Substitutions in a minibinder designed against GTP pyrophosphokinase rsh

The target was GTP pyrophosphokinase rsh from Bacillota.

Target sequence: MVHKGIEFAVRAHGQQKRKGSDLLYIVHPFETALILSQAGANETLICAGLLHDTLEDTAVTYEQLQQEFGTAVADLVQSRSEDKLKTWEERKLATVNGIQNLTYEQKLLLCADKLSNMRSIAADYQMIGEKLWERFRRGRESQKWYYGAIITELAQLEELPMHQELKHLYQIVFEK

Starting binder sequence: MKFSFSRFTEEELKEFEEVMKYADETTRALLKAFFLFIKENKNYKSPKDAKFQKSIDYMRELLIEFFKAFR

Computed backbone of the complex, before any changes:
Amino acid sequence: MVHKGIEFAVRAHGQQKRKGSDLLYIVHPFETALILSQAGANETLICAGLLHDTLEDTAVTYEQLQQEFGTAVADLVQSRSEDKLKTWEERKLATVNGIQNLTYEQKLLLCADKLSNMRSIAADYQMIGEKLWERFRRGRESQKWYYGAIITELAQLEELPMHQELKHLYQIVFEK
Amino acid sequence: MKFSFSRFTEEELKEFEEVMKYADETTRALLKAFFLFIKENKNYKSPKDAKFQKSIDYMRELLIEFFKAFR
């Protein structure tokens, strides 16, 4: 399953680039899967980590995911998809308000996803400081709110290294 | 200097082998698949190869940090 998931994700994301970077987008799903593996995630959840943006950011459909990887993977990936017809604020508020209704596995997936994003933000902060916010339409304060709210709503995970690192990097970037 | 078919040093390969001994089946499958993807991917032969190679180098570093943290 995992080998197939890697090949599928690489083909689906193709030449897409990570925001503000020369890096191919695939590095984010790769990192997410490693974070989940370090947390002891099973094959289904690790595979969902590899595929978690394919439904959102590529031509991949739920039916393709279900056929290739099964319903459990497809449902986990779907839990990370947003309604693109909504504003940024509406989408992020929906995510935050929905965290209490997520399963434990869905919370792990969300935390790993945001840790990979925060690692990228923290790396950029080290290199260019506050200039990093120029590539975000909503800027620093919106990102501070969103990541802070995620960390708070994921308190169930507070004993896990992934949550602790996410919180630590948040403090470095936003609370100086 | 770098071997023409490998992105990992001999020391790094030894670390990979040690991790593989103690990792569970799912982790071994993940690490093996990532290792093979990094080691043997030659699908890009255009001017875009530089961006692909930079991304492969980044993923290589993530694996190296994973190996260090695993112990």

All structures and outcomes described here were computational predictions, not laboratory measurements.

The first variant changed binder Thr27 to Ile and Phe37 to Gln, both in helix 2. Thr27 had hydrogen-bonded to target Ser37, and Phe37 had rested against target Val10. The result was a predicted loss, with no reliable placement of the binder. Removing either the hydroxyl or the nonpolar ring could have been responsible.

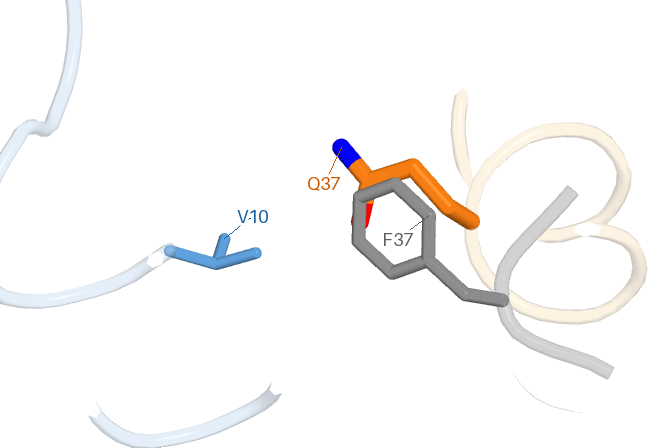
Binder Phe37 to Gln near target Val10, with the old side chain gray, the new one orange and target residues blue. Each close-up shows one of several predicted models, with close polar atoms joined by dashes; the text follows the consensus of the predictions, so the two can differ.

Binder Leu63, a helix 3 residue touching target Leu34, was next changed to Tyr. The modelled interface deteriorated, and the binding mode became uncertain. The larger, partly polar ring may have fitted this hydrophobic site poorly.

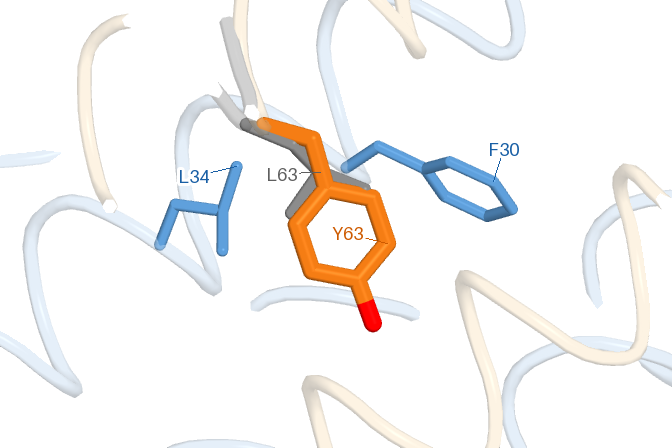
Binder Leu63 to Tyr, with target Phe30 and Leu34.

Binder Leu63 to Pro altered the same contact with target Leu34 and was expected to reduce affinity. No dependable complex emerged, plausibly because proline lacks the backbone amide hydrogen that a regular helix needs.

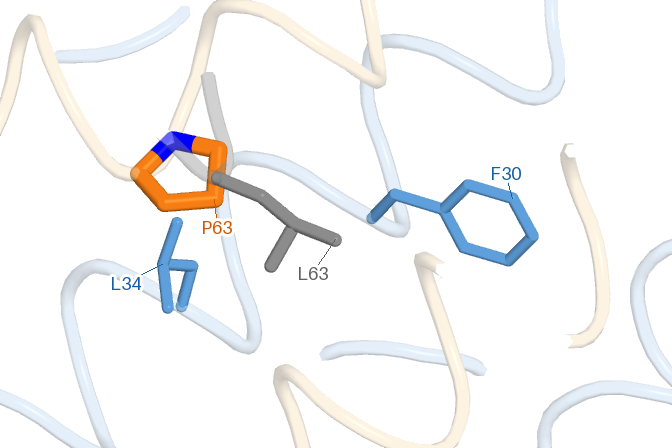
Binder Leu63 to Pro, with target Phe30 and Leu34.

Further along helix 3, binder Phe66 to Thr replaced a ring lying against target Leu34 and Gln38. Predicted affinity was essentially unchanged, and the starting design remained the incumbent. Thr66 hydrogen-bonded to target Gln38, which binder Ala69 and Phe70 now also touched. These gains may have been offset as binder Thr27, Leu30 and Leu63 lost contact with target Ser37, Ala33 and Leu34, respectively.

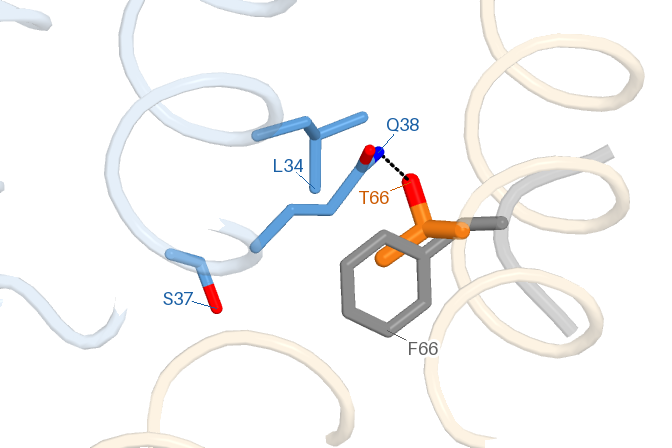
Binder Phe66 to Thr, with target Leu34, Ser37 and Gln38.

Another variant combined binder Ala29 to Tyr, Ile38 to Met, Leu63 to Glu and Phe66 to Tyr. In helix 2, Ala29 had grazed target Val2 and Ile38 had lacked a consistent partner. Leu63 and Phe66 had both met target Leu34, with Phe66 also reaching target Gln38. A predicted loss followed, and the binder could not be placed reliably. Putting a charge beside target Leu34 was a likely cause, though it was not tested alone.

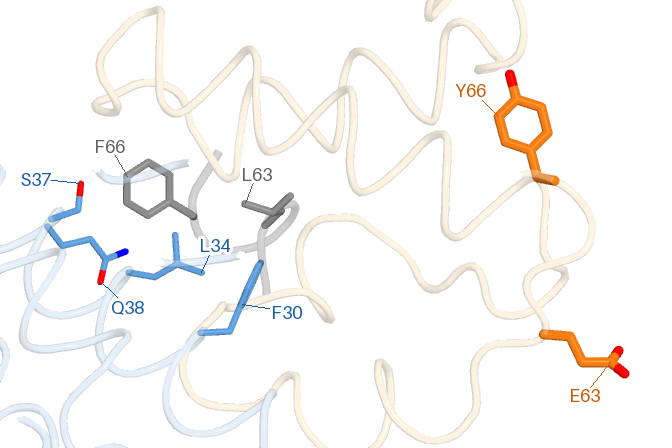
Binder Phe66 to Tyr and Leu63 to Glu, superposed on the earlier design's pose, with target Phe30, Leu34, Ser37 and Gln38.

Binder Phe34 to Ile was paired with Glu65 to Arg. Phe34, in helix 2, had contacted target Ile6, Phe30, Leu34 and Leu50, whereas Glu65, in helix 3, had no stable partner. The pair was expected to enhance affinity, and this variant became the incumbent. Ile34 retained target Phe30 and Leu34, and binder Leu62 also reached the latter. Arg65 formed a salt bridge with target Glu165, despite lying against the like-charged target Arg119. The ion pair, a better fit of the smaller hydrophobe, or both may have helped.

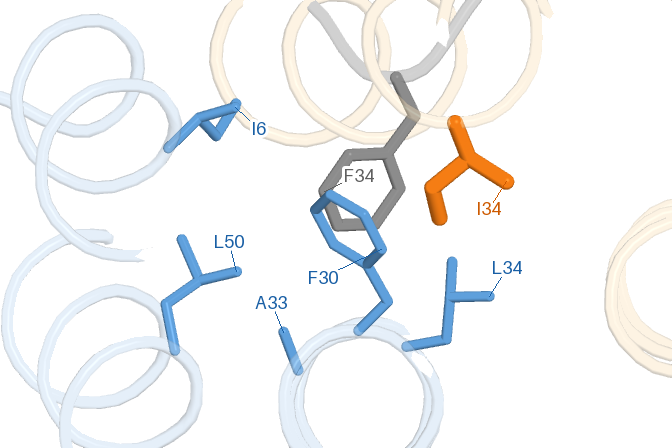
Binder Phe34 to Ile, with target Ile6, Phe30, Ala33, Leu34 and Leu50.

On this background came binder Ala29 to Leu, Phe37 to Ser, Lys54 to Arg and Arg65 to Asp. Ala29 had touched target His3, and Phe37 had covered target Leu24, Ile26 and Phe30. From helix 3, Lys54 and Arg65 had formed salt bridges with target Asp22 and Glu165, respectively. The modelled interface deteriorated sharply, leaving no well-defined complex. Ser probably gave up hydrophobic packing, and Asp may have repelled target Glu165.

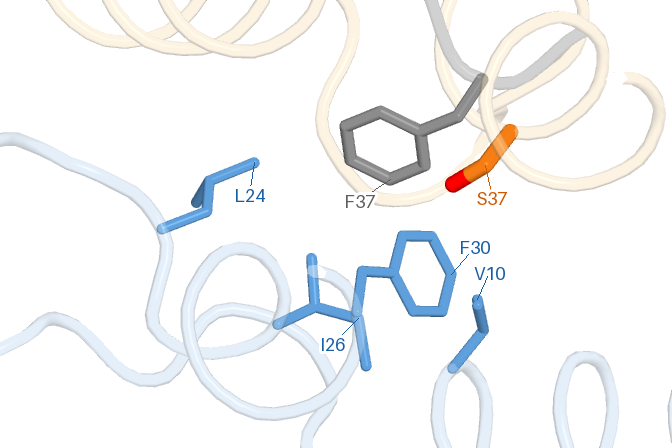
Binder Phe37 to Ser, with target Val10, Leu24, Ile26 and Phe30.

Binder Thr27, still hydrogen-bonded to target Ser37, was then changed to His. The predicted loss was large, and the binder's position became uncertain. Because the Thr66 variant had lost this bond at no net cost, the bulk of the imidazole may have mattered more than the missing hydroxyl.

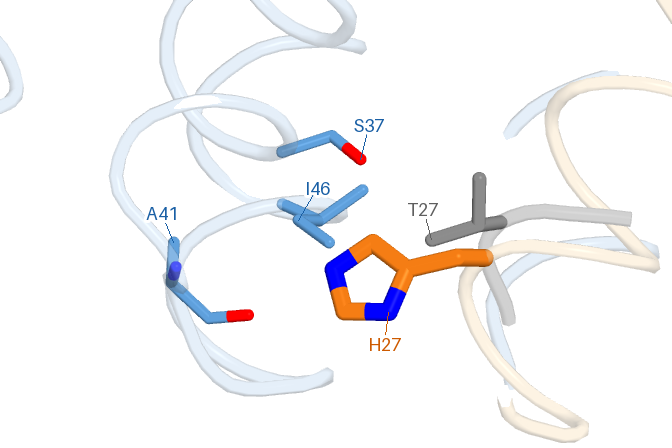
Binder Thr27 to His, with target Ser37, Ala41 and Ile46.

The next variant carried binder Glu25 to Leu, Ala33 to Val, Tyr58 to Trp and Met59 to Trp. In helix 2, Glu25 had made no lasting contact and Ala33 had touched target Ile6. In helix 3, Tyr58 had lain along target Leu23 and Val27 and hydrogen-bonded to target Glu31, while Met59 had met target Val27 and Phe30. The set was expected to reduce affinity greatly. No credible binding mode remained, perhaps because the indoles crowded the surface around target Val27.

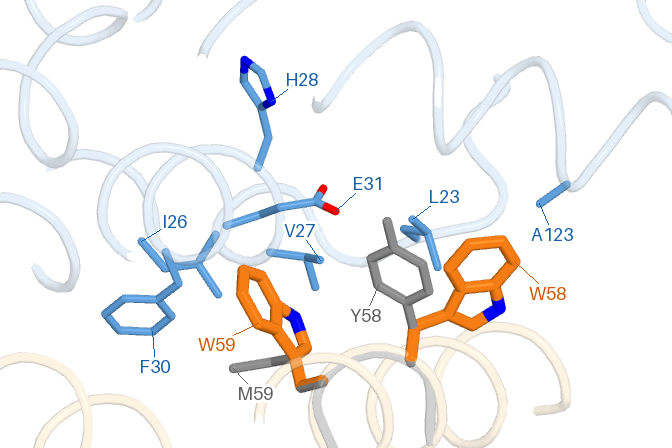
Binder Tyr58 to Trp and Met59 to Trp, superposed on the earlier design's pose, with target residues including Leu23, Val27, Phe30 and Glu31.

Binder Thr26 to Ile, Ala33 to Leu, Tyr58 to Ile and Ala69 to Lys were introduced together. Thr26, in helix 2, had contacted target Val2, Glu43 and Ile46, and Ala69, in helix 3, had brushed target Gln38. Ala33 and Tyr58 had the partners just described. A large predicted loss resulted, without a trustworthy complex. Like the preceding variant, this one enlarged binder residue 33 and removed the Tyr58 hydroxyl, so either change may have contributed.

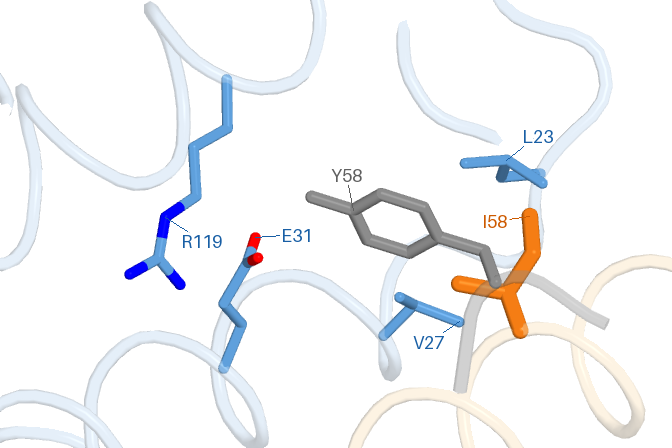
Binder Tyr58 to Ile, with target Leu23, Val27, Glu31 and Arg119.

Binder Leu63 to Ile altered a residue that now only skimmed target Leu34. The modelled interface deteriorated. Ile63 made no persistent target contact, but so marginal a difference hardly explained the result. Branching close to the backbone may have disturbed the binder's own packing.

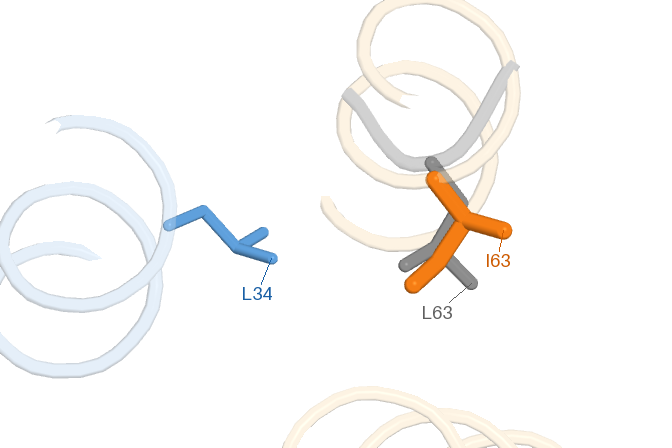
Binder Leu63 to Ile, with target Leu34.

Binder Thr26 to Ile was then made alone, at the site bordered by target Val2, Glu43 and Ile46. It was expected to reduce affinity. Ile26 kept only target Glu43, suggesting that the smaller, polar threonine better suited this partly charged patch.

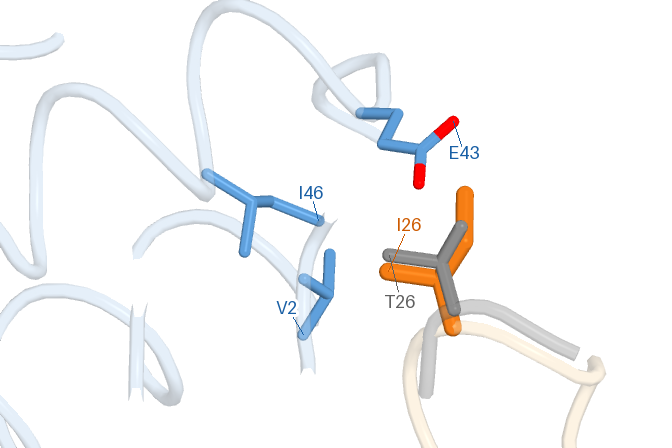
Binder Thr26 to Ile, with target Val2, Glu43 and Ile46.

Binder Met59 to Ile replaced a flexible side chain resting on target Val27 and Phe30. The predicted gain was large, and the variant became the incumbent. Ile59 kept the same partners, while binder Leu30 regained a contact with target Ile46 seen in the starting design. These contacts did not account for the size of the gain, although a compact, more rigid hydrophobe may have fitted more snugly.

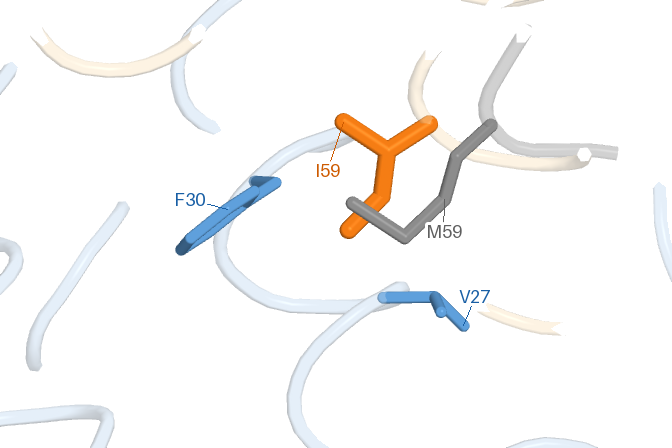
Binder Met59 to Ile, with target Val27 and Phe30.

Binder Phe37 to Tyr was combined with Lys51 to Asp, Leu62 to Val and Phe70 to Tyr in helix 3. Phe37 had touched target Val10 and Phe30, Lys51 target Lys17 and Asp22, and Leu62 target Glu31 and Leu34. Phe70 had no regular partner. The outcome was a predicted loss. Asp51 formed a salt bridge with target Lys17 but sat near the like-charged target Asp22, possibly trading one repulsion for another. Tyr37 added target Ile26, Val62 kept the same neighbours and Tyr70 stayed unengaged, so the contacts offered no clear cause.

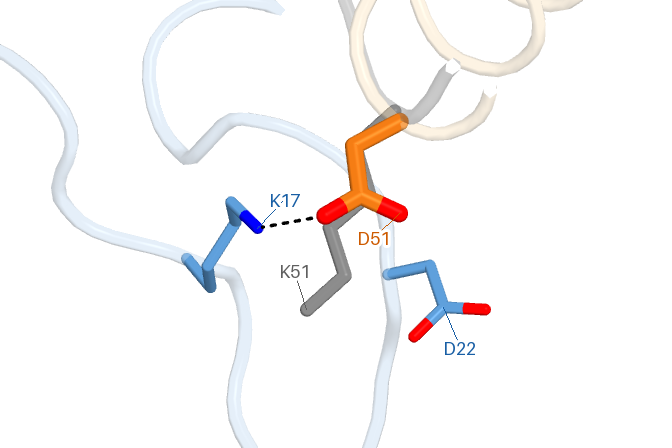
Binder Lys51 to Asp, with target Lys17 and Asp22.

A further variant comprised binder Ala33 to Gly, Phe37 to Ile, Lys54 to Asn and Phe66 to Tyr. Ala33 had met target His3, Phe37 target Val10 and Phe30, and Phe66 target Leu34, Ser37 and Gln38. Lys54 had paired with target Asp22. The modelled interface improved, and all four substitutions passed into the incumbent. Ile37 additionally reached target Ile6, and Tyr66 hydrogen-bonded to target Ser37 in place of binder Thr27. Binder Ala29, Leu30 and Asn43 gained target Val2, Leu50 and Val10, respectively, while Gly33 and Asn54 made only glancing contacts. Broader packing may have outweighed the lost salt bridge, but no single substitution could be credited.

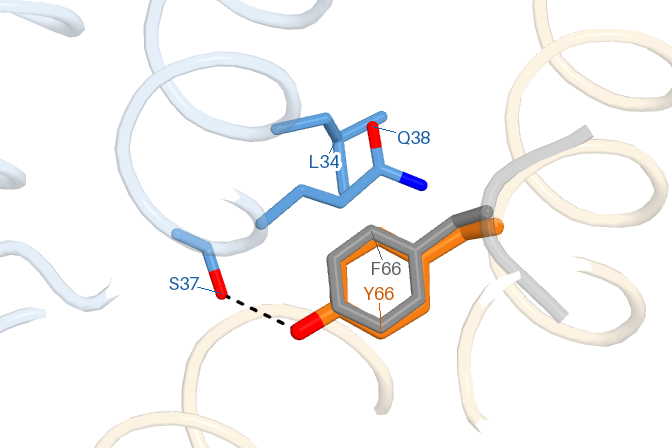
Binder Phe66 to Tyr, with target Leu34, Ser37 and Gln38.

Binder Leu30 to Ile was paired with Lys51 to Leu. Leu30, in helix 2, had nestled among target Val2, Ala33, Leu34, Ile46 and Leu50, and Lys51 had lain against target Lys17, Asp22 and Leu24. The pair was expected to reduce affinity markedly. Leu51 added target Leu23, but Ile30 touched only target Ile6 and Leu34, and binder Ile34 lost target Phe30 and Leu34. This suggested that helix 2 had been unseated, although the two substitutions were not tested separately.

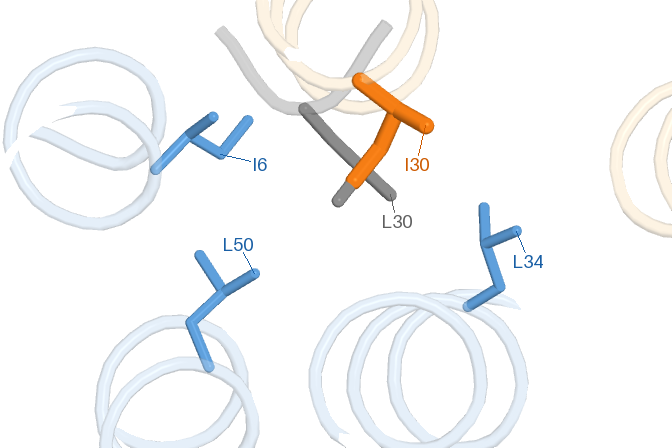
Binder Leu30 to Ile, with the old binder superposed on the new pose, beside target Ile6, Leu34 and Leu50.

The best design overall carried Ala33 to Gly, Phe34 to Ile, Phe37 to Ile, Lys54 to Asn, Met59 to Ile, Glu65 to Arg and Phe66 to Tyr. Its interface was modelled with confidence and represented a large predicted gain over the start.

Final binder sequence: MKFSFSRFTEEELKEFEEVMKYADETTRALLKGIFLIIKENKNYKSPKDAKFQNSIDYIRELLIRYFKAFR

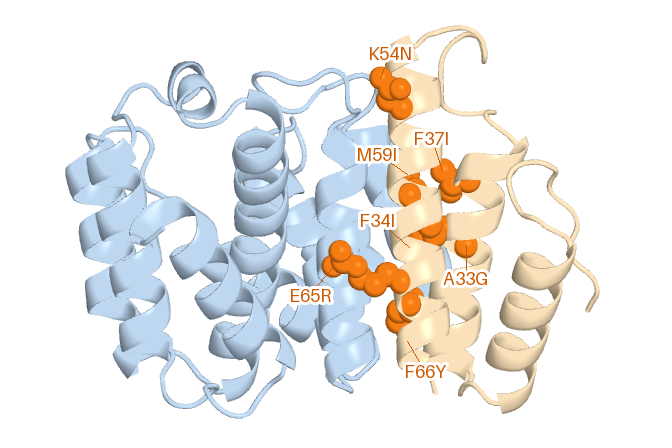
The final complex, with the target pale blue, the binder pale orange and side chains differing from the start as orange spheres.

The predictions favored medium-sized aliphatic side chains against the hydrophobic face around target Val27, Phe30 and Leu34: Leu at binder positions 30, 62 and 63, and Ile at 34, 37 and 59. Shape appeared to matter, since Ile helped at 59 but could not stand in for Leu at 63. Around this core, the favored binder placed Thr26 against target Glu43 and Arg65 opposite target Glu165. Its Ser55, Tyr58 and Tyr66 hydrogen-bonded to the target's Leu24 backbone, Glu31 and Ser37, respectively. Single substitutions argued against Ile at binder position 26, His at 27, and Tyr, Pro or Ile at 63. Combined substitutions argued less firmly against Ile at 30, larger residues at 33, polar groups at 37, Trp at 58 or 59, and acids at 63 or 65.